# Side-chain substitutions in a minibinder against a Margulisiibacteriota transcriptional regulator

The target is a transcriptional regulator, or possibly one domain of it, from unclassified Candidatus Margulisiibacteriota.

Target sequence: MVISKKNIRIAEVIKALGHAVRFQILAELLKVENDCNVSTIQKILKVPQSALSQHLTLLKNKGFLNSRSYGVERYYFIKDAKIKTYIRNLLAS

Starting binder sequence: SEKEEEILKAFATMLYYIALVAVLEGVVDPEIMDIIDFLIENGKTLTVEELEKVLKKLENRPEKSDITEMVIDALKETIEELKAQ

Predicted starting complex, target first:
């Protein structure tokens, strides 16, 4: 049996979403209108900052999130409205 | 029927994943994304005949992206399952 390119690419998306911390990061970011700084996300999730940073970086590198700096703080947000819509519907299913 | 509803729900879930692949990879054809969104929004009410019309429209495109082929494959599988009911 040859694994189809469709299944590989879909599996990569499922794998990115398939971690409790990353799933919760996305769920929390769906609740805000704009963005959320790292310290606020950490306070909500109560995970070590280094682990949170690794998950945020992974989600950014995969295209789910973008970030910006404002002063000394870094803010994260879901990259665009289509990603928000599709993730929201997957979470609600 | 209950089985048909389950088949169409699975189809919508697959379409959400295909749509995410397209957006995350930055390979966004507006016409194909509009078709995906239409199928997601209307899937529970579409008949096999209506799904076949969409499939034919996609198959008749002169060139097909990988995303278009993924949608075609999902449609074919869904139509086949619906016809087996």
């Amino acid at each position: 049996m040859v694994i189809s390119k469709k299944n590989i690419r879909i599996a990569e998306v499922i794998k990115a979403l398939g971690h409790a911390v990353r799933f919760q990061i996305l769920a929390e970011l769906l609740k805000v209108e704009n963005d959320c700084n790292v310290s606020t996300i950490q306070k909500i999730l109560k995970v070590p900052q280094s682990a949170l940073s690794q998950h945020l970086t992974l989600l950014k590198n995969k295209g789910f999130l973008n970030s910006r700096s404002y002063g000394v703080e870094r803010y994260y947000f879901i990259k665009d409205a289509k990603i928000k819509t599709y993730i929201r519907n997957l979470l609600a299913s | 029927s209950e089985k048909e509803e389950e088949i169409l729900k699975a189809f919508a879930t697959m379409l959400y994943y295909i749509a995410l692949v397209a957006v995350l990879e930055g390979v966004v054809d507006p016409e194909i994304m509009d078709i995906i969104d239409f199928l997601i929004e209307n899937g529970k009410t579409l008949t096999v005949e209506e799904l076949e019309k969409v499939l034919k429209k996609l198959e008749n495109r002169p060139e097909k992206s990988d995303i278009t082929e993924m949608v075609i494959d999902a449609l074919k599988e869904t139509i086949e399952e619906l016809k087996a009911q």

All structures here are computed, and the effect of each substitution is inferred from predictions rather than measured.

## Design 1

The Y16I+L20Y+L24M variant of the binder is predicted to lose much of its affinity relative to the starting design, which remains the reference (the best design so far).

All three positions lie on binder helix 1. Originally, Y16 hydrogen-bonds to target N89, L20 nestles against target V13, I83 and Y86, and L24 rests on target G63 and F64. The variant has no reliable pose. Isoleucine cannot make the side-chain hydrogen bond, and tyrosine may crowd the site leucine filled, but these effects cannot be separated.

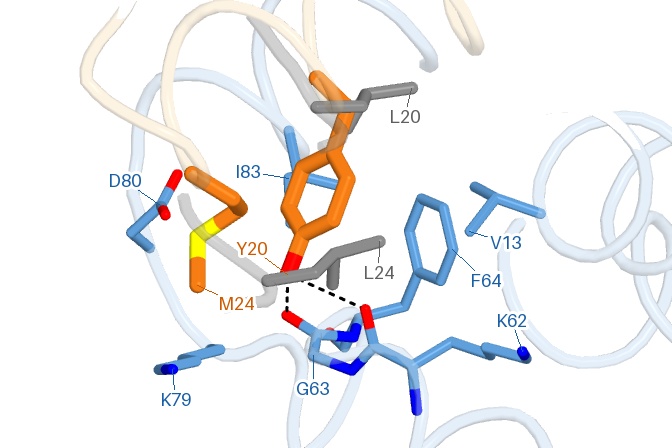
L20Y and L24M near target V13, G63, F64 and I83, with old side chains in gray, new ones in orange and target residues in blue. The close-ups each come from a single predicted structure, whose polar contacts are dashed; the text follows the consensus of the predictions, so the two can differ.

## Design 2

If the binder is edited by M33Y+I36V, it is expected to bind more strongly, and this design becomes the reference.

On binder helix 2, M33 lay against target Y86, whereas Y33 lies against target K82, where a ring can cover the lysine's hydrocarbon stem. Neither residue at position 36 makes steady contact. Binder L20 now reaches target I87 and binder V23 reaches target D80, although binder D37 loses its salt bridge to K82. Better seating of helix 1 may explain the gain, through either substitution.

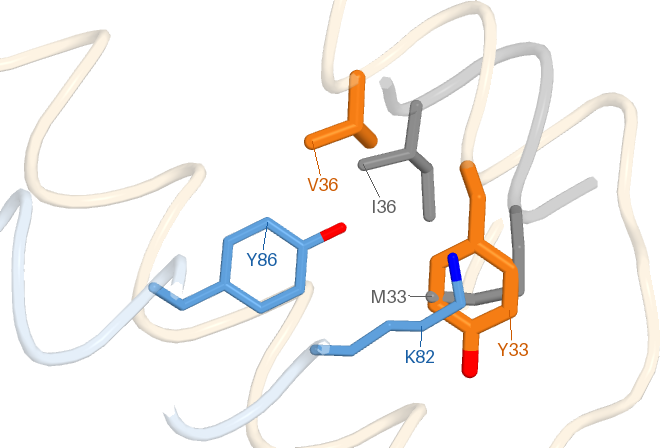
M33Y and I36V, with target K82 and Y86.

## Design 3

Carrying L20H+Y33V, the binder is predicted to bind far worse than the reference.

No dependable pose emerges. Binder L20 had occupied a hydrophobic patch formed by target V13, I83, Y86 and I87, which offers histidine's polar ring few hydrogen-bonding partners. Valine at 33 also removes the ring that lay along target K82.

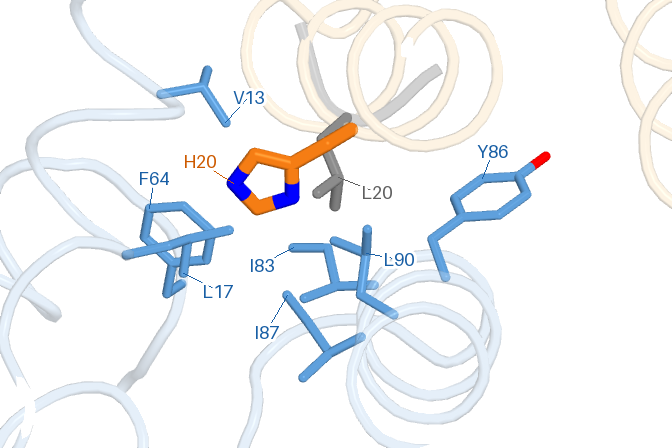
L20H laid onto the earlier design's pose, with target V13, I83, Y86 and I87.

## Design 4

The A19R+L20K variant is predicted to lose much of its affinity.

In the reference, the binder's small A19 sits against target Y86, beside L20. The variant puts long cationic side chains at both positions and cannot be placed with confidence. Shedding water from these charges against a largely nonpolar surface would probably be costly.

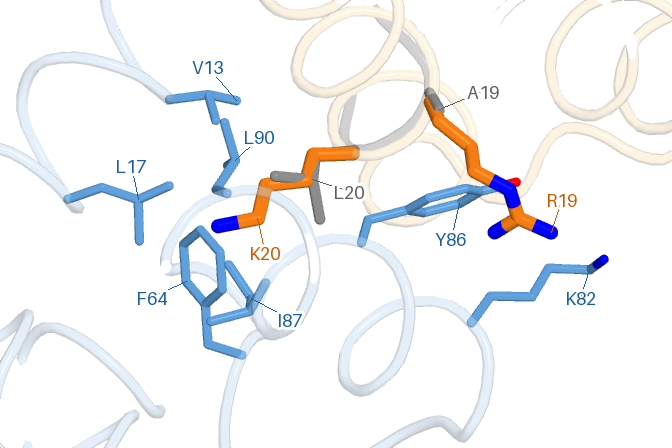
L20K and A19R laid onto the earlier design's pose, with target V13, K82, Y86 and I87.

## Design 5

With L20N+E25P, the binder is expected to bind far less strongly.

Its position on the target is again uncertain. Asparagine is close to leucine in size but brings a polar amide to the hydrophobic patch. Proline removes the salt bridge from binder E25 to target R9 and, lacking a backbone NH, may disturb the end of helix 1.

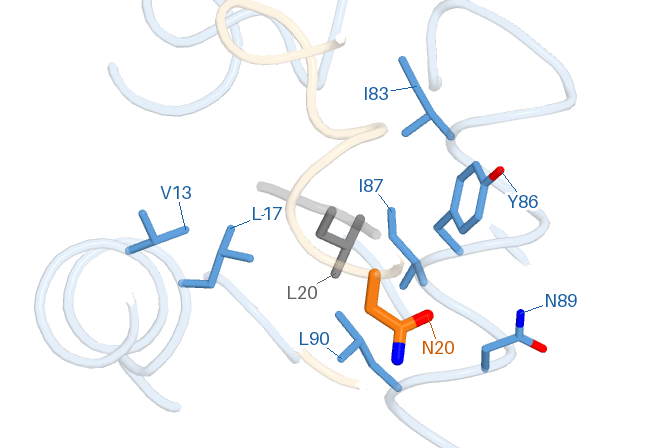
L20N, with target V13, I83, Y86 and I87.

## Design 6

Carrying Y17L+Y33L+K57E, the binder is predicted to bind worse than the reference.

Leucine at binder position 17 keeps tyrosine's contacts with target I14 and L90 and adds target I10. Binder L33 still meets target K82, while position 57, on helix 3, stays out of steady contact. Salt bridges are exchanged: binder D73 releases target K6, binder E77 takes it up, and binder D37 regains K82. With so much preserved, the contacts give no clear cause for the decline.

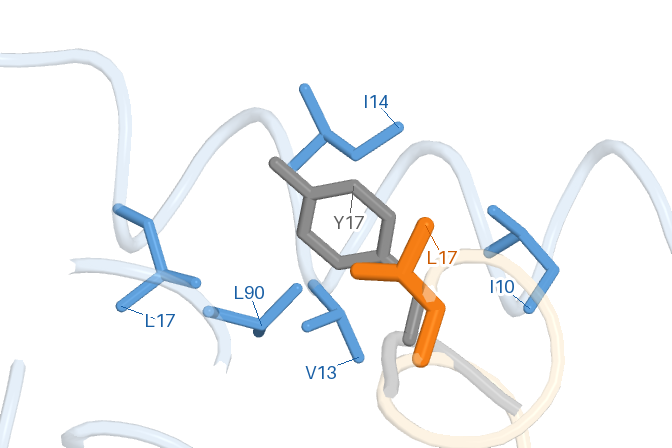
Y17L, with target I10, V13, I14, L17 and L90.

## Design 7

The V23I+E69Q+M70S variant is predicted to suffer a large loss of affinity.

Binder I23 meets the same target residues as valine did: D80, K82, I83 and Y86. The clearer changes are on binder helix 4, where E69 formed a salt bridge with target K6 and M70 covered target K6, R9 and I10. Neutral Q69 and short S70 only graze K6, suggesting that the lost charge pairing and nonpolar cover contribute.

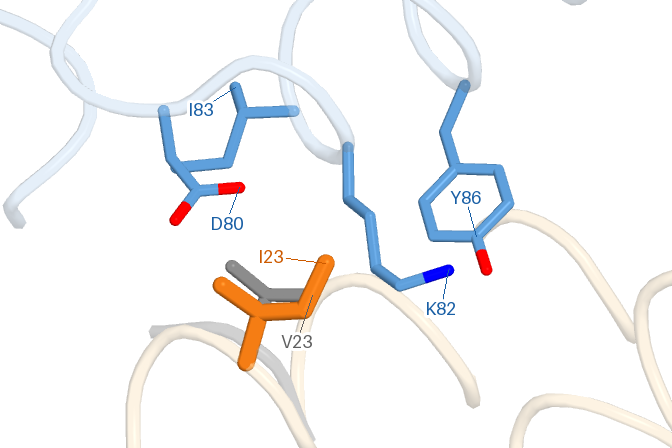
V23I, with target D80, K82, I83 and Y86.

## Design 8

If the binder is edited by Y17R+D73E, it is expected to bind much more weakly.

Binder R17 touches target I10 and I14 but gives up target L90, and it brings a charge among aliphatic side chains. Binder E73 preserves the salt bridge to target K6, although binder D66 and M70 no longer lie against target R9. Arginine is the likelier liability on chemical grounds, but it is not tested alone.

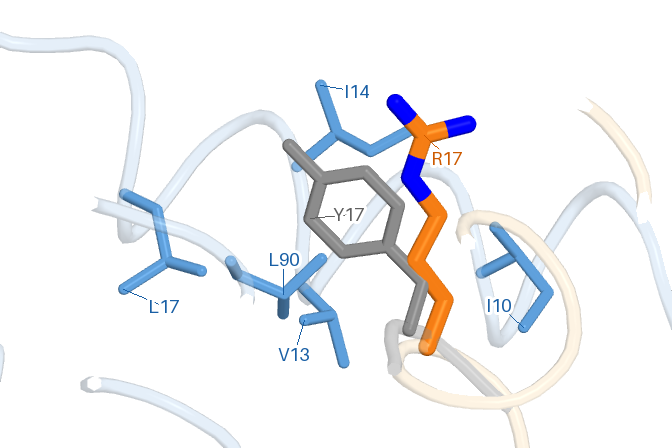
Y17R, with target I10, V13, I14, L17 and L90.

## Design 9

Carrying L24V+E69Y+D73F, the binder is predicted to fall far below the reference in affinity.

Binder V24 retains target G63 and F64 and adds target V13 and I83. On helix 4, however, E69 and D73 both formed salt bridges with target K6, and neither aromatic replacement makes steady contact. Leaving the lysine without these acidic partners may outweigh the extra contacts at position 24.

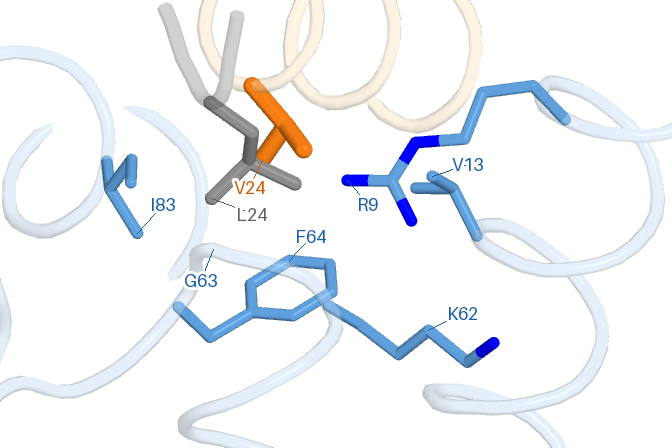
L24V, with target V13, G63, F64 and I83.

## Design 10

The A10S+Y17F+V27E variant is predicted to lose a great deal of affinity.

Binder F17 keeps target I14 and L90 and also reaches target I10 and V13, a seemingly suitable environment. Binder positions 10 and 27, on helix 1 and the following loop, make no steady contact before or after. Binder M14 slips away from I10 and V21 from V13, but the contacts hardly explain so large a decline. The new polar residues could act indirectly through the binder's fold.

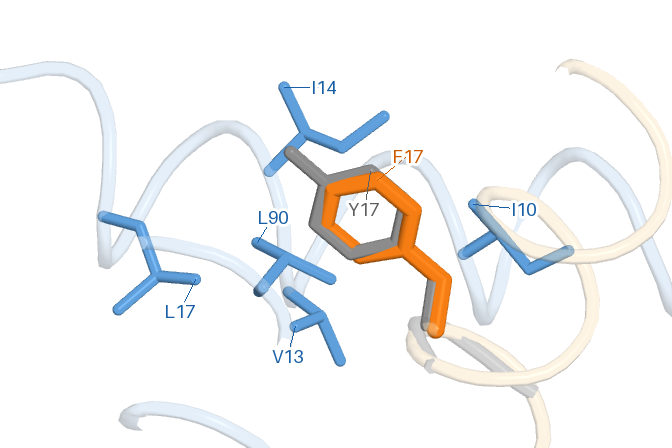
Y17F, with target I10, V13, I14, L17 and L90.

## Design 11

Edited by L20E+E25K, the binder is expected to bind far less strongly.

The prediction finds no trustworthy pose. Glutamate at 20 would bury a carboxylate in the target's hydrophobic patch. Lysine at 25 reverses the charge that paired with target R9, so attraction may give way to repulsion.

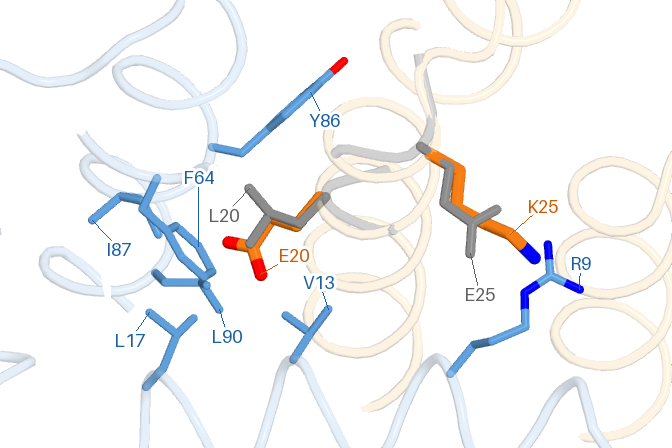
L20E and E25K laid onto the earlier design's pose, with target R9, V13, Y86 and I87.

## Design 12

Carrying A12H+Y16N+V21M, the binder is predicted to bind better than the reference, and it becomes the new reference.

Binder H12 only brushes target N89. Binder N16 gives up tyrosine's contact with target Y86 but retains target L90 and the hydrogen bond to N89. The longer, flexible M21 covers target R9, I10 and V13, as valine did.

Elsewhere, binder L20 gains target F64, L24 gains V13 and I40 gains Y86, while binder M14 and M70 withdraw from target I10. The substitutions may together let helix 1 settle more snugly, though none can be credited individually.

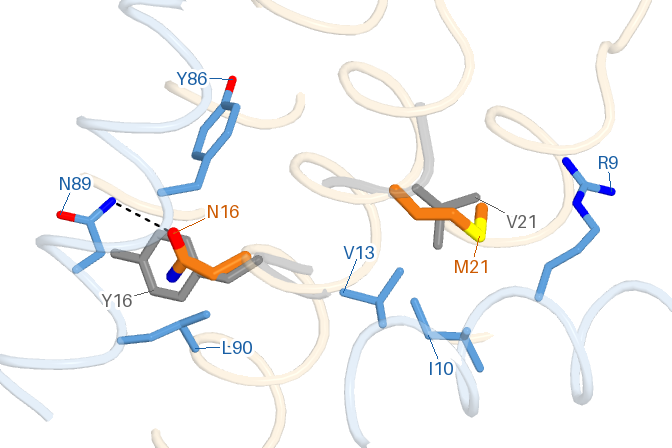
Y16N and V21M, with target R9, I10, V13, Y86, N89 and L90.

## Design 13

The L24Q+D66E variant is predicted to lose much of its affinity.

In the reference, binder L24 fits among target V13, G63, F64 and I83. Glutamine keeps only F64 and adds a hydrogen bond to the backbone of target K62. Binder E66 preserves the salt bridge to target R9, but binder E69 loses target K6 and binder L20 loses V13. The new hydrogen bond apparently cannot repay these losses.

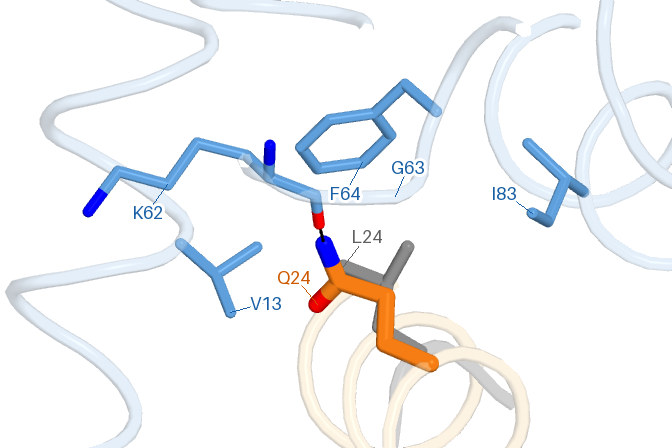
L24Q, with target V13, K62, G63, F64 and I83.

## Design 14

If the binder is edited by Y17L+L20H+M21V, it is expected to bind far more weakly.

The variant has no well-defined pose. In the reference, binder Y17, L20 and M21 form a continuous face around target V13, with Y17 also reaching target I10, I14, L17 and L90. Valine at 21 was compatible with a defined pose in earlier designs, so suspicion falls mainly on the polar histidine, which also featured in design 3.

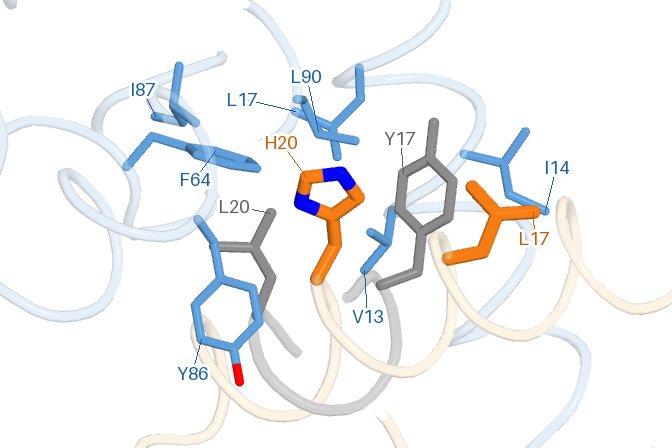
L20H and Y17L, with target V13, I14, L17, F64, Y86 and L90.

## Design 15

Carrying Y33E+D66F, the binder is predicted to bind far worse than the reference.

Binder E33 forms a salt bridge with target K82 where tyrosine had lain against it. Binder F66 still touches target R9 but cannot make aspartate's salt bridge. Binder L20 also loses target I87, and binder V23 loses target D80. Charge pairing and packing thus seem not to be interchangeable between these sites.

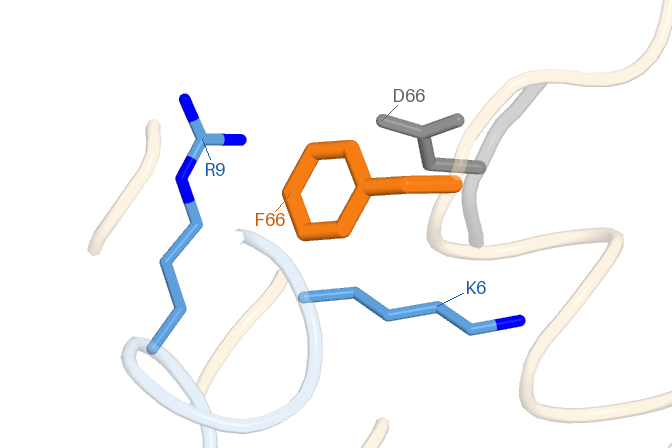
D66F, with target K6 and R9.

## Design 16

The H12Y+Y17I+I40S variant is predicted to keep about the same affinity, and the reference is unchanged.

Binder Y12 makes no steady contact, and I17 retains only target I14 and L90. Binder S40 leaves target Y86 and just skims target N89, while binder Y33 gains Y86, perhaps compensating. An aromatic ring at 17 thus appears dispensable in this setting, which cautions against blaming earlier declines on its removal alone.

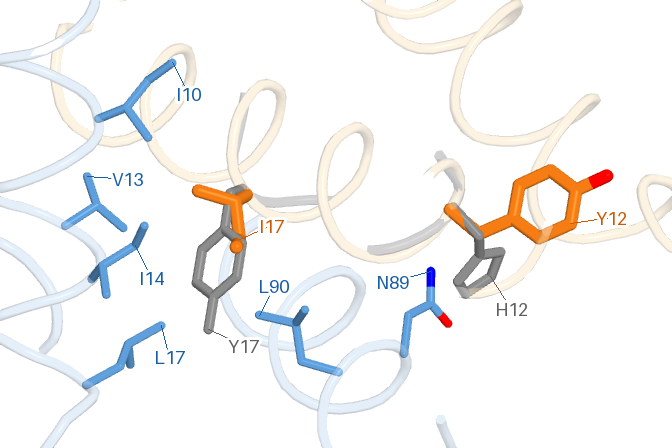
Y17I and H12Y, with target I10, V13, I14, L17, N89 and L90.

## Design 17

With M14Q+L20K, the binder is expected to bind far less strongly.

No convincing pose is found. Binder M14 has no steady target contact in the reference, whereas L20 sits among target V13, F64, I83, Y86 and I87. A buried lysine charge is the more plausible cause, although glutamine at 14 could affect the fold.

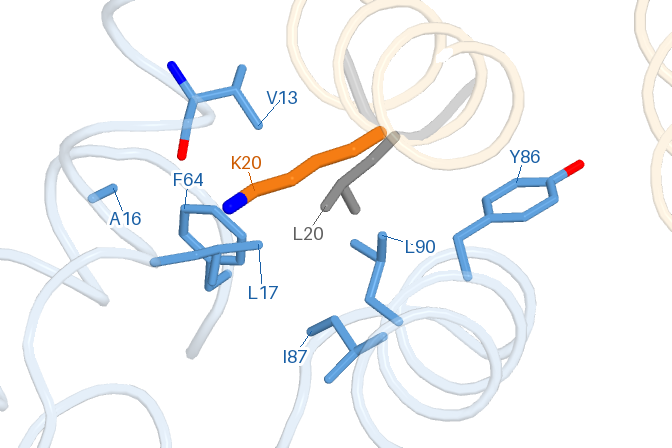
L20K laid onto the earlier design's pose, with target V13, L17, F64, Y86 and I87.

## What the predictions favor

Design 12 is the best overall. It carries A12H+Y16N+V21M+M33Y+I36V, has a confidently modelled interface and is predicted to bind far better than the starting design.

Final binder sequence: SEKEEEILKAFHTMLNYIALMAVLEGVVDPEIYDIVDFLIENGKTLTVEELEKVLKKLENRPEKSDITEMVIDALKETIEELKAQ

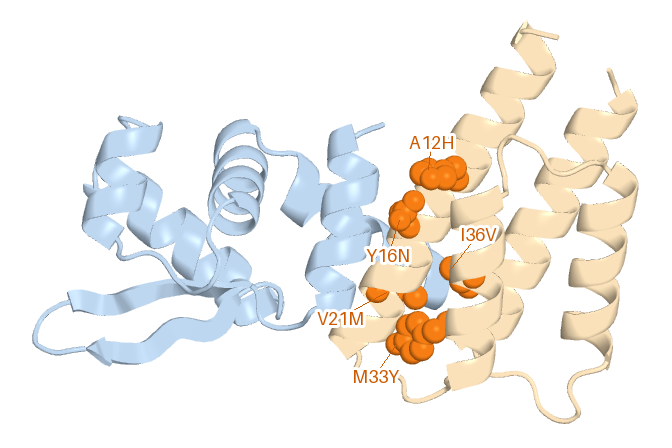
The final complex, with the target in pale blue, the binder in pale orange and side chains that differ from the start as orange spheres.

The predictions favor a hydrophobic face on binder helix 1, centered on L20 against target V13, F64, I83, Y86 and I87. Every design replacing this leucine with a bulkier, polar or charged residue loses its pose, although each carries other substitutions too. Around it, the favored arrangement has leucine at 24, methionine at 21 and small nonpolar residues at 19 and 23. Position 17 suits tyrosine, or isoleucine in one combination, against target I14 and L90.

At the margins, the best design uses binder N16 to hydrogen-bond to target N89, binder Y33 to cover target K82, and binder D37 to hydrogen-bond to target Y86. Acidic binder residues face the target's basic ones, with E25 and D66 paired to R9, and E69 and D73 to K6.

The predictions disfavor polar or charged groups in the hydrophobic center and the removal of these acidic partners. An added contact, hydrogen bond or salt bridge appears to be of little help when the surrounding fit is lost.